# A nanobody against a helical face of phosphoglycerate kinase

A lone tryptophan stands out in this site on phosphoglycerate kinase, a mostly helical surface that mixes acidic side chains, arginines and small hydrophobic residues. The binder is a nanobody.

Target sequence: MGLDMYAYRLKAAEGYSLPNTDVKFDLHEHDQFHYWRKHHDLHGWMRKVYECKGGTGPDFNCNSVRLEEEDLDALQVAILERQLPQTQGFFFGSNEPDDESDSDDLKFIQAARDAIREGYAVYYDSWW

Starting nanobody: QVQLQESGGGLVQAGGSLRLSCAASGSTSGIRVMGWYRQAPGKQRELVAVIAKAIAIYADSVKGRFTISRDNAKNTVYLQMDSLRPEDTAVYYCNALDGDDARQRYWGQGTQVTVSS

This is the structural model for those sequences.
């Protein structure tokens, strides 16, 4: 068992608008384009975005949040400066995230920007 | 290709102020984030401040004393540094982050800031 983390791109079904949090994926055409497993520091960052956008899910489990280009700008800085919540929250492991994890997160950011520029909405979701 | 040119560094007494400027030229339309880093002798380069469309981020050591701003029409980022301290002495580097390649960073040549007590 553990934290599974997903990025989806989707388009609103005809007649529907897309929410900032807790989208009902079954109502919309959607496609997974990125996956992480047990990236707890990123999950913590995503939880903060979810709460700032009005999310009320108590455990941030199976709760989605929409990411816009401005959110991706903030994430890019956080990744490059090693400022994800891990160092502030006494997460296990290291005060120095490895280059491979950083490279994967930057791939996500680039793919997410591409999706937004192609007219998709981008959502983060997780299951634990 | 993007080139960054810093200016505004110099020698100032503690408590004084300086304003740094960084002009970007070249293929600048893809730049999403600009900012300032600094490196003191024998230390690693560290973040000072960055600015994007919706957000400005500051290192804790400069909050309340430094203000970052950006003029998109001039492709220029500024750092207003007030209440300067000797520990702010460093080479200050301009930085830009590309929005079309998230790993691509651009760096200026640096400008020296020296704060005397």
């Amino acid at each position: 068992m553990g934290l599974d983390m997903y990025a989806y791109r989707l388009k609103a079904a005809e007649g529907y608008s897309l929410p900032n949090t807790d989208v009902k994926f079954d109502l919309h055409e959607h496609d997974q384009f990125h996956y992480w497993r047990k990236h707890h520091d990123l999950h913590g960052w995503m939880r903060k975005v979810y709460e700032c956008k009005g999310g009320t899910g108590p455990d941030f489990n199976c709760n989605s949040v929409r990411l816009e280009e401005e959110d991706l700008d903030a994430l890019q800085v956080a990744i490059l400066e090693r400022q994800l919540p891990q160092t502030q929250g006494f997460f296990f492991g290291s005060n120095e995230p490895d280059d491979e994890s950083d490279s994967d997160d930057l791939k996500f950011i680039q793919a997410a920007r591409d999706a937004i520029r192609e007219g998709y909405a981008v959502y983060y979701d997780s299951w634990w | 290709q993007v080139q960054l040119q810093e200016s505004g560094g110099g020698l100032v007494q503690a408590g004084g102020s300086l304003r740094l400027s960084c002009a970007a030229s070249g293929s600048t339309s893809g730049i999403r984030v600009m900012g300032w880093y600094r490196q003191a002798p024998g230390k690693q380069r560290e973040l000072v401040a960055v600015i994007a469309k919706a957000i400005a981020i500051y290192a804790d050591s400069v909050k309340g004393r430094f203000t970052i701003s950006r003029d998109n029409a001039k492709n220029t980022v500024y750092l207003q540094m007030d209440s300067l301290r000797p520990e702010d002495t460093a080479v200050y580097y301009c930085n830009a982050l590309d929005g079309d390649d998230a790993r691509q960073r651009y760096w200026g040549q640096g400008t020296q800031v020296t704060v005397s007590s």

Every structure here is computed, and every gain, loss or tie is an estimate rather than a measurement. Numbering runs sequentially along each chain, without an antibody scheme. Edits always belong to the binder, and each mutant is built on and compared with the template, meaning the best design so far.

## The acidic helix and the arginines beside it

For V33T+A54E+D100H+R105Y, predicted binding deteriorates relative to the template. In the starting design, binder D100 forms a salt bridge with the target's R117, and binder R105 forms one with the target's E81. Both charge pairs are given up, while a glutamate replaces an alanine that rests on the target's E70 and a polar threonine replaces a valine touching the target's D73 and V77. Any of these could hurt, and the mutant has no reliable pose to tell them apart.

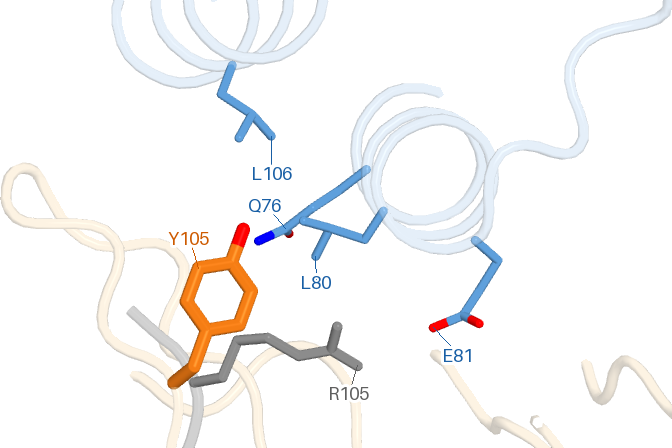
R105Y is laid onto the template's pose near target Q76, L80, E81 and L106, with the old side chain gray, the new one orange and the target blue. These views use one predicted model apiece and draw its polar contacts as dashes; only those that persist from model to model count as bonds in the text.

With R32V+I55Y+L97M+G99N, the binder is expected to bind far less tightly. R32, in CDR1, makes salt bridges with the target's E69 and D73, which valine cannot do. In CDR3, L97 lies against the target's Q76 and L80, and the backbone of G99 hydrogen-bonds to the target's R117. I55 only grazes the target. The lost charge is a plausible cause, although no dependable placement emerges.

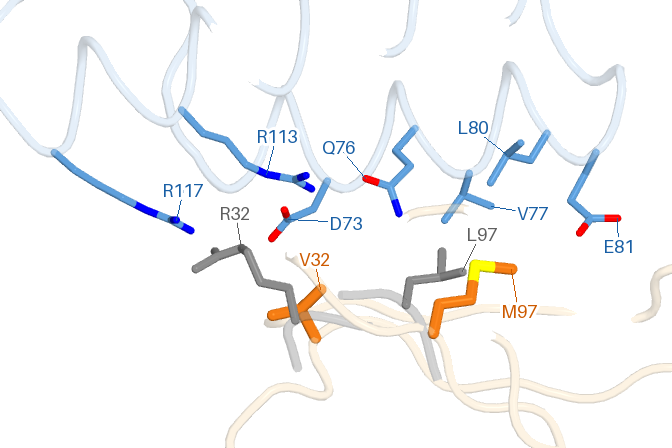
R32V and L97M are shown with target D73, Q76, L80, R113 and R117.

I57V+D100E renders the binder less sticky in the model. Binder I57 has no steady contact at this stage, and glutamate keeps the charge that D100 offers the target's R117, with one extra methylene. Both edits look mild, and with the mutant's pose uncertain, the contacts do not explain the drop.

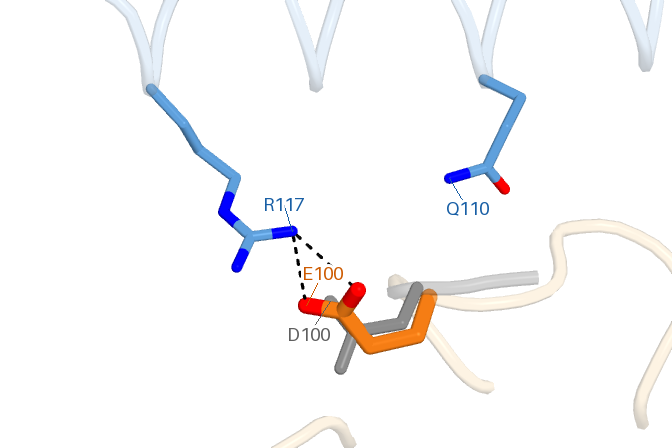
D100E is shown beside target Q110 and R117.

For R32M+D100N, computed binding falls sharply. Methionine keeps much of arginine's length and asparagine keeps aspartate's shape, but both are neutral, so neither can make the salt bridges to the target's E69, D73 and R117. The model cannot place this mutant with confidence, which suggests that shape alone is not enough in at least one of these positions.

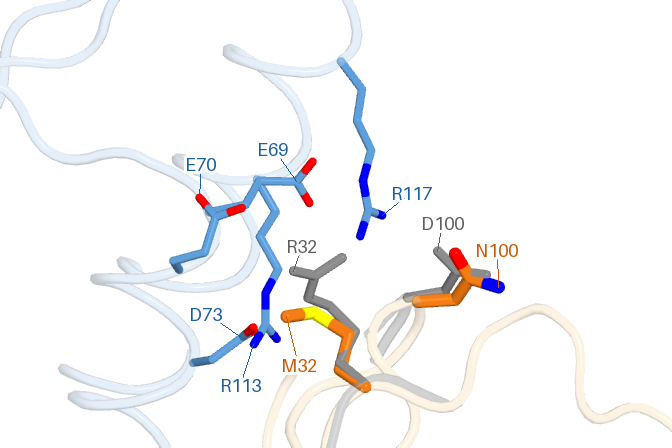
R32M and D100N are laid onto the template's pose near target E69, D73, R113 and R117.

With R32E+A102I, the binder is expected to hold on much more weakly, and no clear pose forms. Binder R32 sits close to the target's R113 and R117, so reversing its charge could relieve some repulsion, but it would also put an acid against the target's E69 and D73. Meanwhile, isoleucine adds branched bulk where binder A102 already fits against the target's L106 and I109.

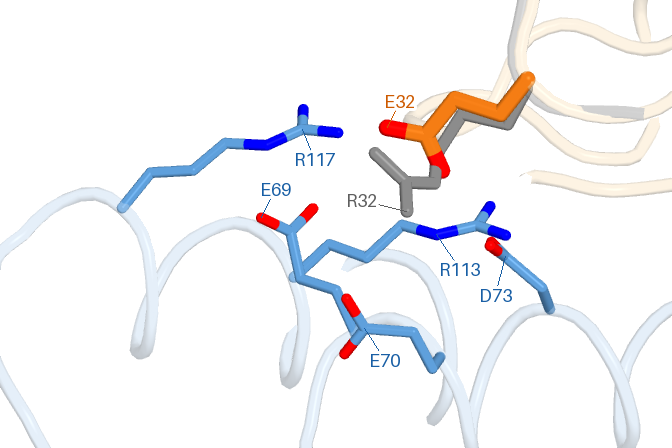
R32E is laid onto the template's pose among target E69, E70, D73, R113 and R117.

## CDR3 and the flanking loops

A102L+R103E makes the binder less sticky by prediction. Binder A102 hydrogen-bonds through its backbone to the target's Q76, while binder R103 hydrogen-bonds to the target's S103 and leans on its L106. Leucine may crowd the alanine's niche, and glutamate may be unwelcome near the target's D102. Without a trustworthy pose, both remain guesses.

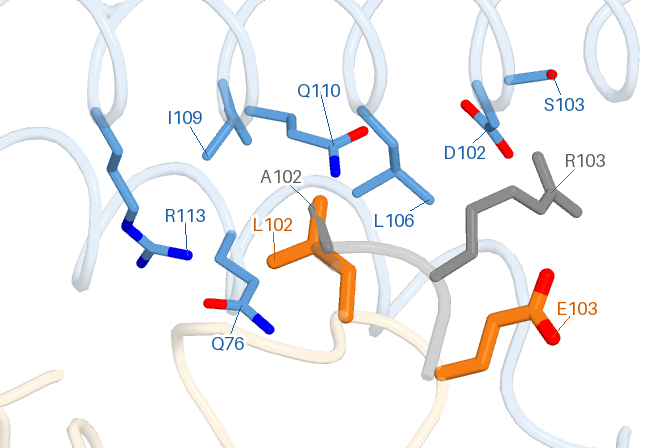
A102L and R103E are shown with target Q76, D102, S103, L106 and I109.

For V33Y+K53R, modelled binding deteriorates badly. Binder V33 sits against the target's D73 and V77, and binder K53 pairs with the target's E70. Arginine preserves that positive charge, so the large tyrosine ring is the likelier problem, though the edits are not separated and the mutant finds no convincing position.

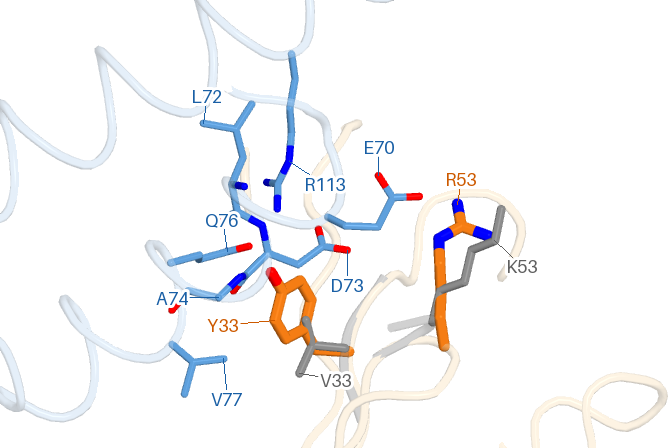
V33Y and K53R are laid onto the template's pose near target E70, D73, Q76 and V77.

With D98T+D101N, the binder is expected to bind more tightly. Both CDR3 aspartates make only glancing contact beforehand. T98 has no steady partner, but N101 makes backbone hydrogen bonds with the target's Q76 and R113, further hydrogen bonds with its Q110 and R117, and packs against R113. An amide can both donate and accept hydrogen bonds, which may suit this polar cluster.

The pose also shifts. Binder I57 reaches the target's A78, and the backbone of binder D100 bonds to the target's R117, while binder R32, A52 and L97 lose their packing against the target's E69, D73 and Q76, respectively. The gain belongs to the pair, and both edits enter the template.

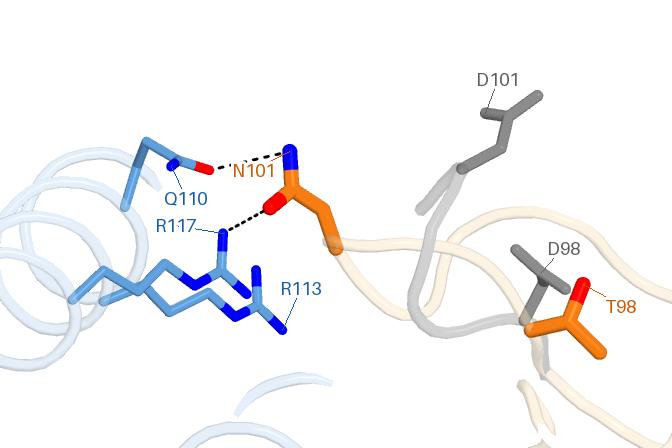
D101N and D98T are shown with target Q110, R113 and R117, with the old binder laid onto the new pose.

N101R+R103L leaves the binder far less sticky in the calculation, with no reliable pose. Binder R103 now only brushes the target's Q76, so it seems to have little to lose. At 101, however, a long cation replaces the compact amide beside the target's R113 and R117. Repulsion and disrupted hydrogen bonding are reasonable suspects.

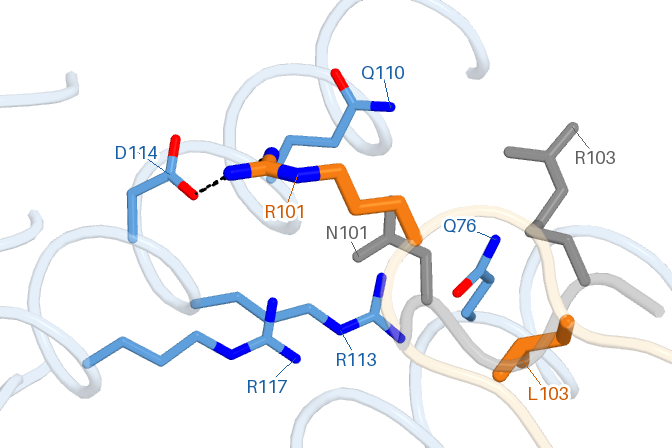
N101R and R103L are shown with target Q76, Q110, R113, D114 and R117.

## CDR2 against the helices

For I55S+Y58W, predicted binding stays about the same. Binder I55 packs against the target's D71 and A74, whereas serine merely skims them. At binder position 58, tryptophan grazes the target's Q83 just as tyrosine does. Isoleucine's packing therefore seems to be worth little here, unless the other edit offsets its loss. The template stays as it is.

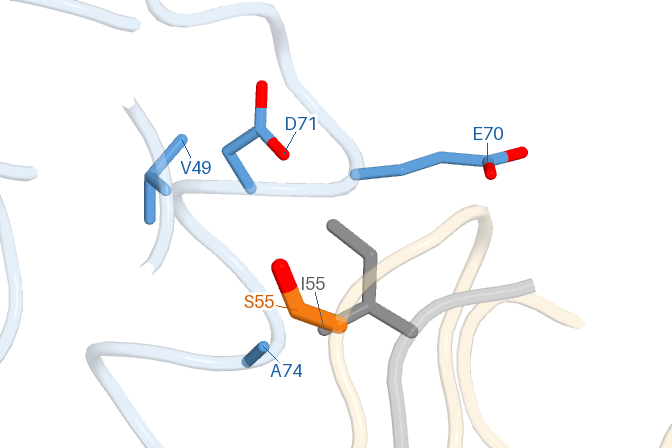
I55S is shown near target V49, E70, D71 and A74.

With A52S+A54V+I55V+R103K, the binder is expected to bind less tightly. S52 presses on the target's E70, which alanine hardly reaches, but V55 trades isoleucine's packing for faint contact with the target's V49, D71 and A74. V54 touches the target only lightly, and K103 has no steady partner. Binder D100 swaps its backbone bond to the target's R117 for a salt bridge. Since serine at 55 is tolerated in the previous mutant, lost packing there is not a sufficient explanation.

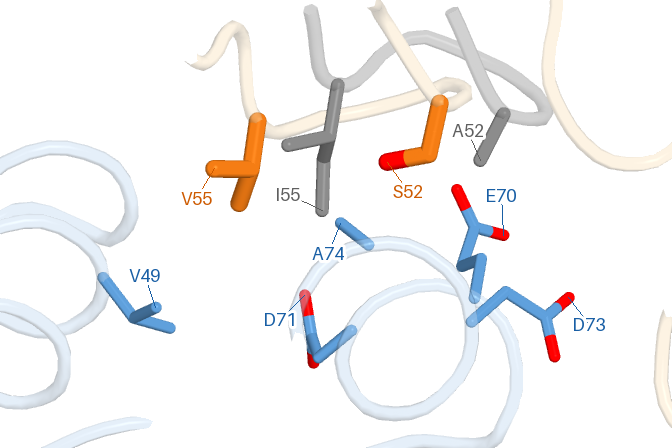
I55V and A52S are shown with target V49, E70, D71, D73 and A74.

K53H+I57E+A59H+A102N renders the binder much less sticky in the model, and its placement becomes uncertain. In the template, binder K53 rests on the target's E70, A59 grazes the target's Q83, and the backbone of A102 bonds to the target's Q76. Binder I57 covers the target's A74 and A78. Their methyl groups offer a glutamate nothing to pair with, making I57E a likely contributor.

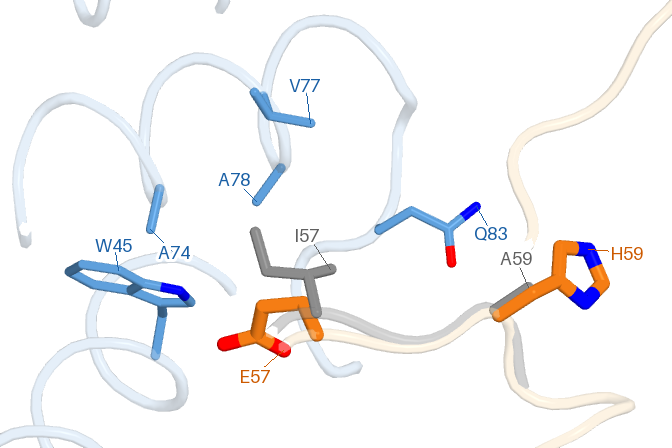
I57E and A59H are laid onto the template's pose near target W45, A74, V77, A78 and Q83.

For K53G+A54R+I57V+D100E, predicted binding improves. V57 still covers the target's A74 and A78, and E100 keeps the backbone bond to the target's R117 while adding a salt bridge, perhaps through its longer reach. G53 and R54 barely meet the target, but their neighbors engage: binder A52 now packs on the target's A74, and binder I55 on its C52. Glycine may let CDR2 settle differently.

All four edits are carried forward. I57V+D100E is predicted to hurt the starting design, so its effect apparently depends on the shifted pose or the accompanying edits.

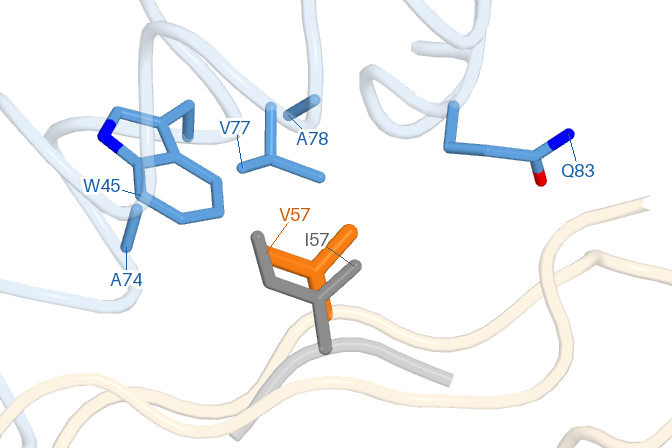
I57V is shown with target W45, A74, V77, A78 and Q83.

## The polar cluster and the charge pairs

With S29F+N101D, the binder is expected to bind far more weakly, and no firm pose remains. Binder S29 has no steady contact, while N101 is bonded into the target's Q76, Q110, R113 and R117. An acid looks attractive beside arginines, but aspartate lacks the amide's donor group and costs more to strip of water. That reading fits the earlier gain with asparagine, although the new phenylalanine could also be responsible.

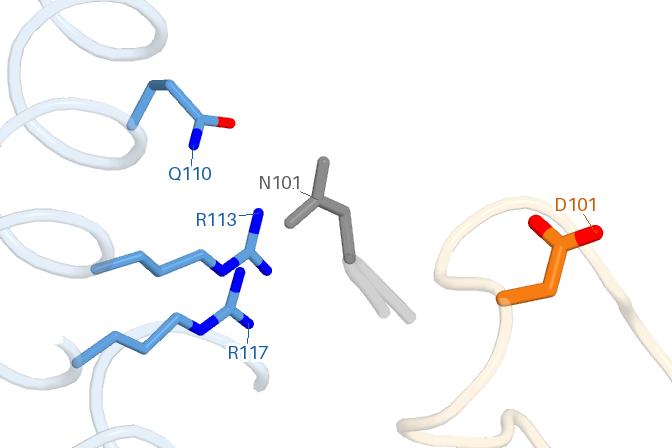
N101D is laid onto the template's pose beside target Q110, R113 and R117.

R32T+G53I makes the binder far less sticky by prediction. Threonine cannot replace R32's salt bridges with the target's E69 and D73, and isoleucine puts a bulky, branched residue where glycine just brushes the target's E70. Either could explain why the model no longer settles on a pose.

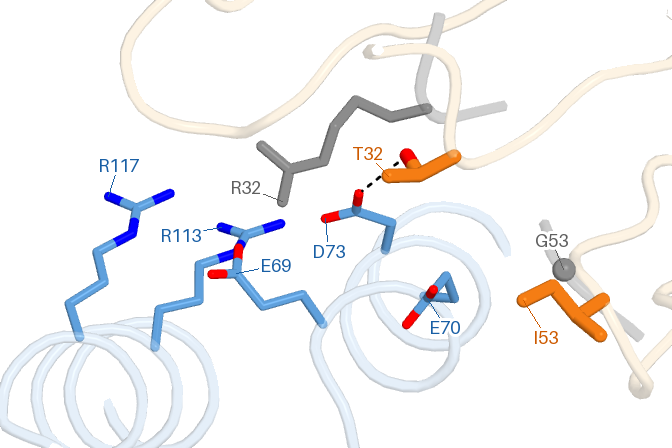
R32T and G53I are shown with target E69, E70, D73, R113 and R117.

## The hydrophobic patch under CDR2

For I55V+V57A, computed binding deteriorates steeply. V55 still touches the target's A74, but trades the target's C52 for D71, and A57 loses steady contact with the target's A74 and A78. The pose shifts, and binder L47 and D60 both let go of the target's Q83. Alanine is probably too short to bridge the gap at 57, though both side chains shrink together.

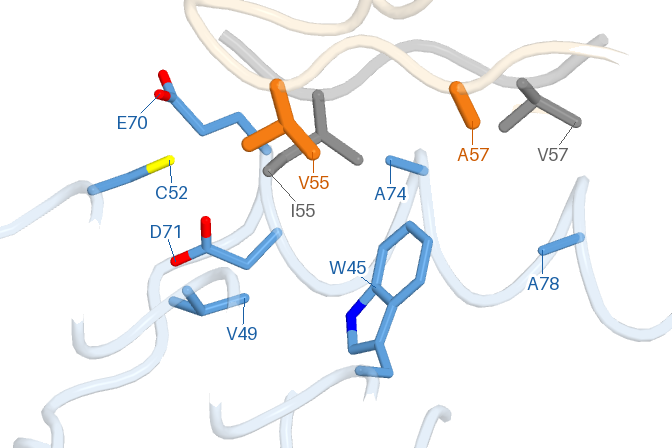
I55V and V57A are shown with target W45, C52, D71, A74 and A78.

With I55M+Y58Q, the binder is expected to bind more tightly. Where isoleucine lies on the target's C52 and A74, methionine packs against its W45, V49, C52 and D71. A longer, flexible, unbranched side chain seems well suited to reaching that tryptophan and its hydrophobic neighbors. Q58 gives up tyrosine's faint contact with the target's Q83, and binder D60 loses its backbone bond to the same residue. The contacts point to methionine, although it is not tested alone. Both edits are kept.

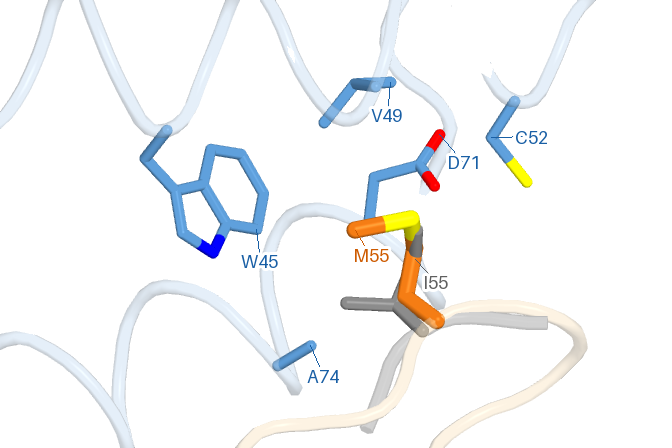
I55M is shown with target W45, V49, C52, D71 and A74.

## What this surface wants from a binder

The best design overall is K53G+A54R+I55M+I57V+Y58Q+D98T+D100E+D101N. It is predicted to bind far better than the starting nanobody, and its interface is modelled with confidence.

Final nanobody: QVQLQESGGGLVQAGGSLRLSCAASGSTSGIRVMGWYRQAPGKQRELVAVIAGRMAVQADSVKGRFTISRDNAKNTVYLQMDSLRPEDTAVYYCNALTGENARQRYWGQGTQVTVSS

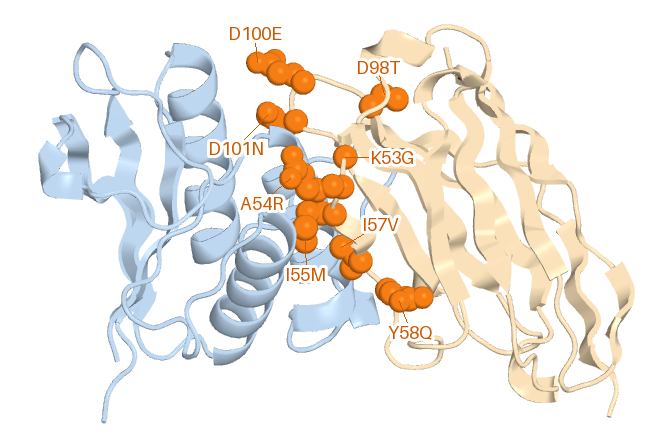
The whole final complex is shown with the target pale blue, the binder pale orange and the side chains that differ from the start as orange spheres.

The predictions favor an arginine at binder position 32, facing the target's E69 and D73. Every mutant that replaces it fares far worse, though each carries other edits too. In CDR3, they favor an acid at 100 that reaches the target's R117, a neutral amide at 101 among the target's Q76, R113 and R117, and a small alanine at 102, whose backbone bonds to that same Q76.

In CDR2, they favor a long, flexible hydrophobe at 55 for the target's W45, V49 and C52, and a valine-sized or slightly larger one at 57 over the target's A74 and A78. Binder V50 and A52 add packing on the target's V77 and A74, while framework Y37 and L47 meet the target's E81.

The changes to avoid, as far as these combined edits show, are removing the charge at 32, neutralizing 100, putting either charge at 101, adding bulk at 33 or 102, and making 57 acidic or as small as alanine.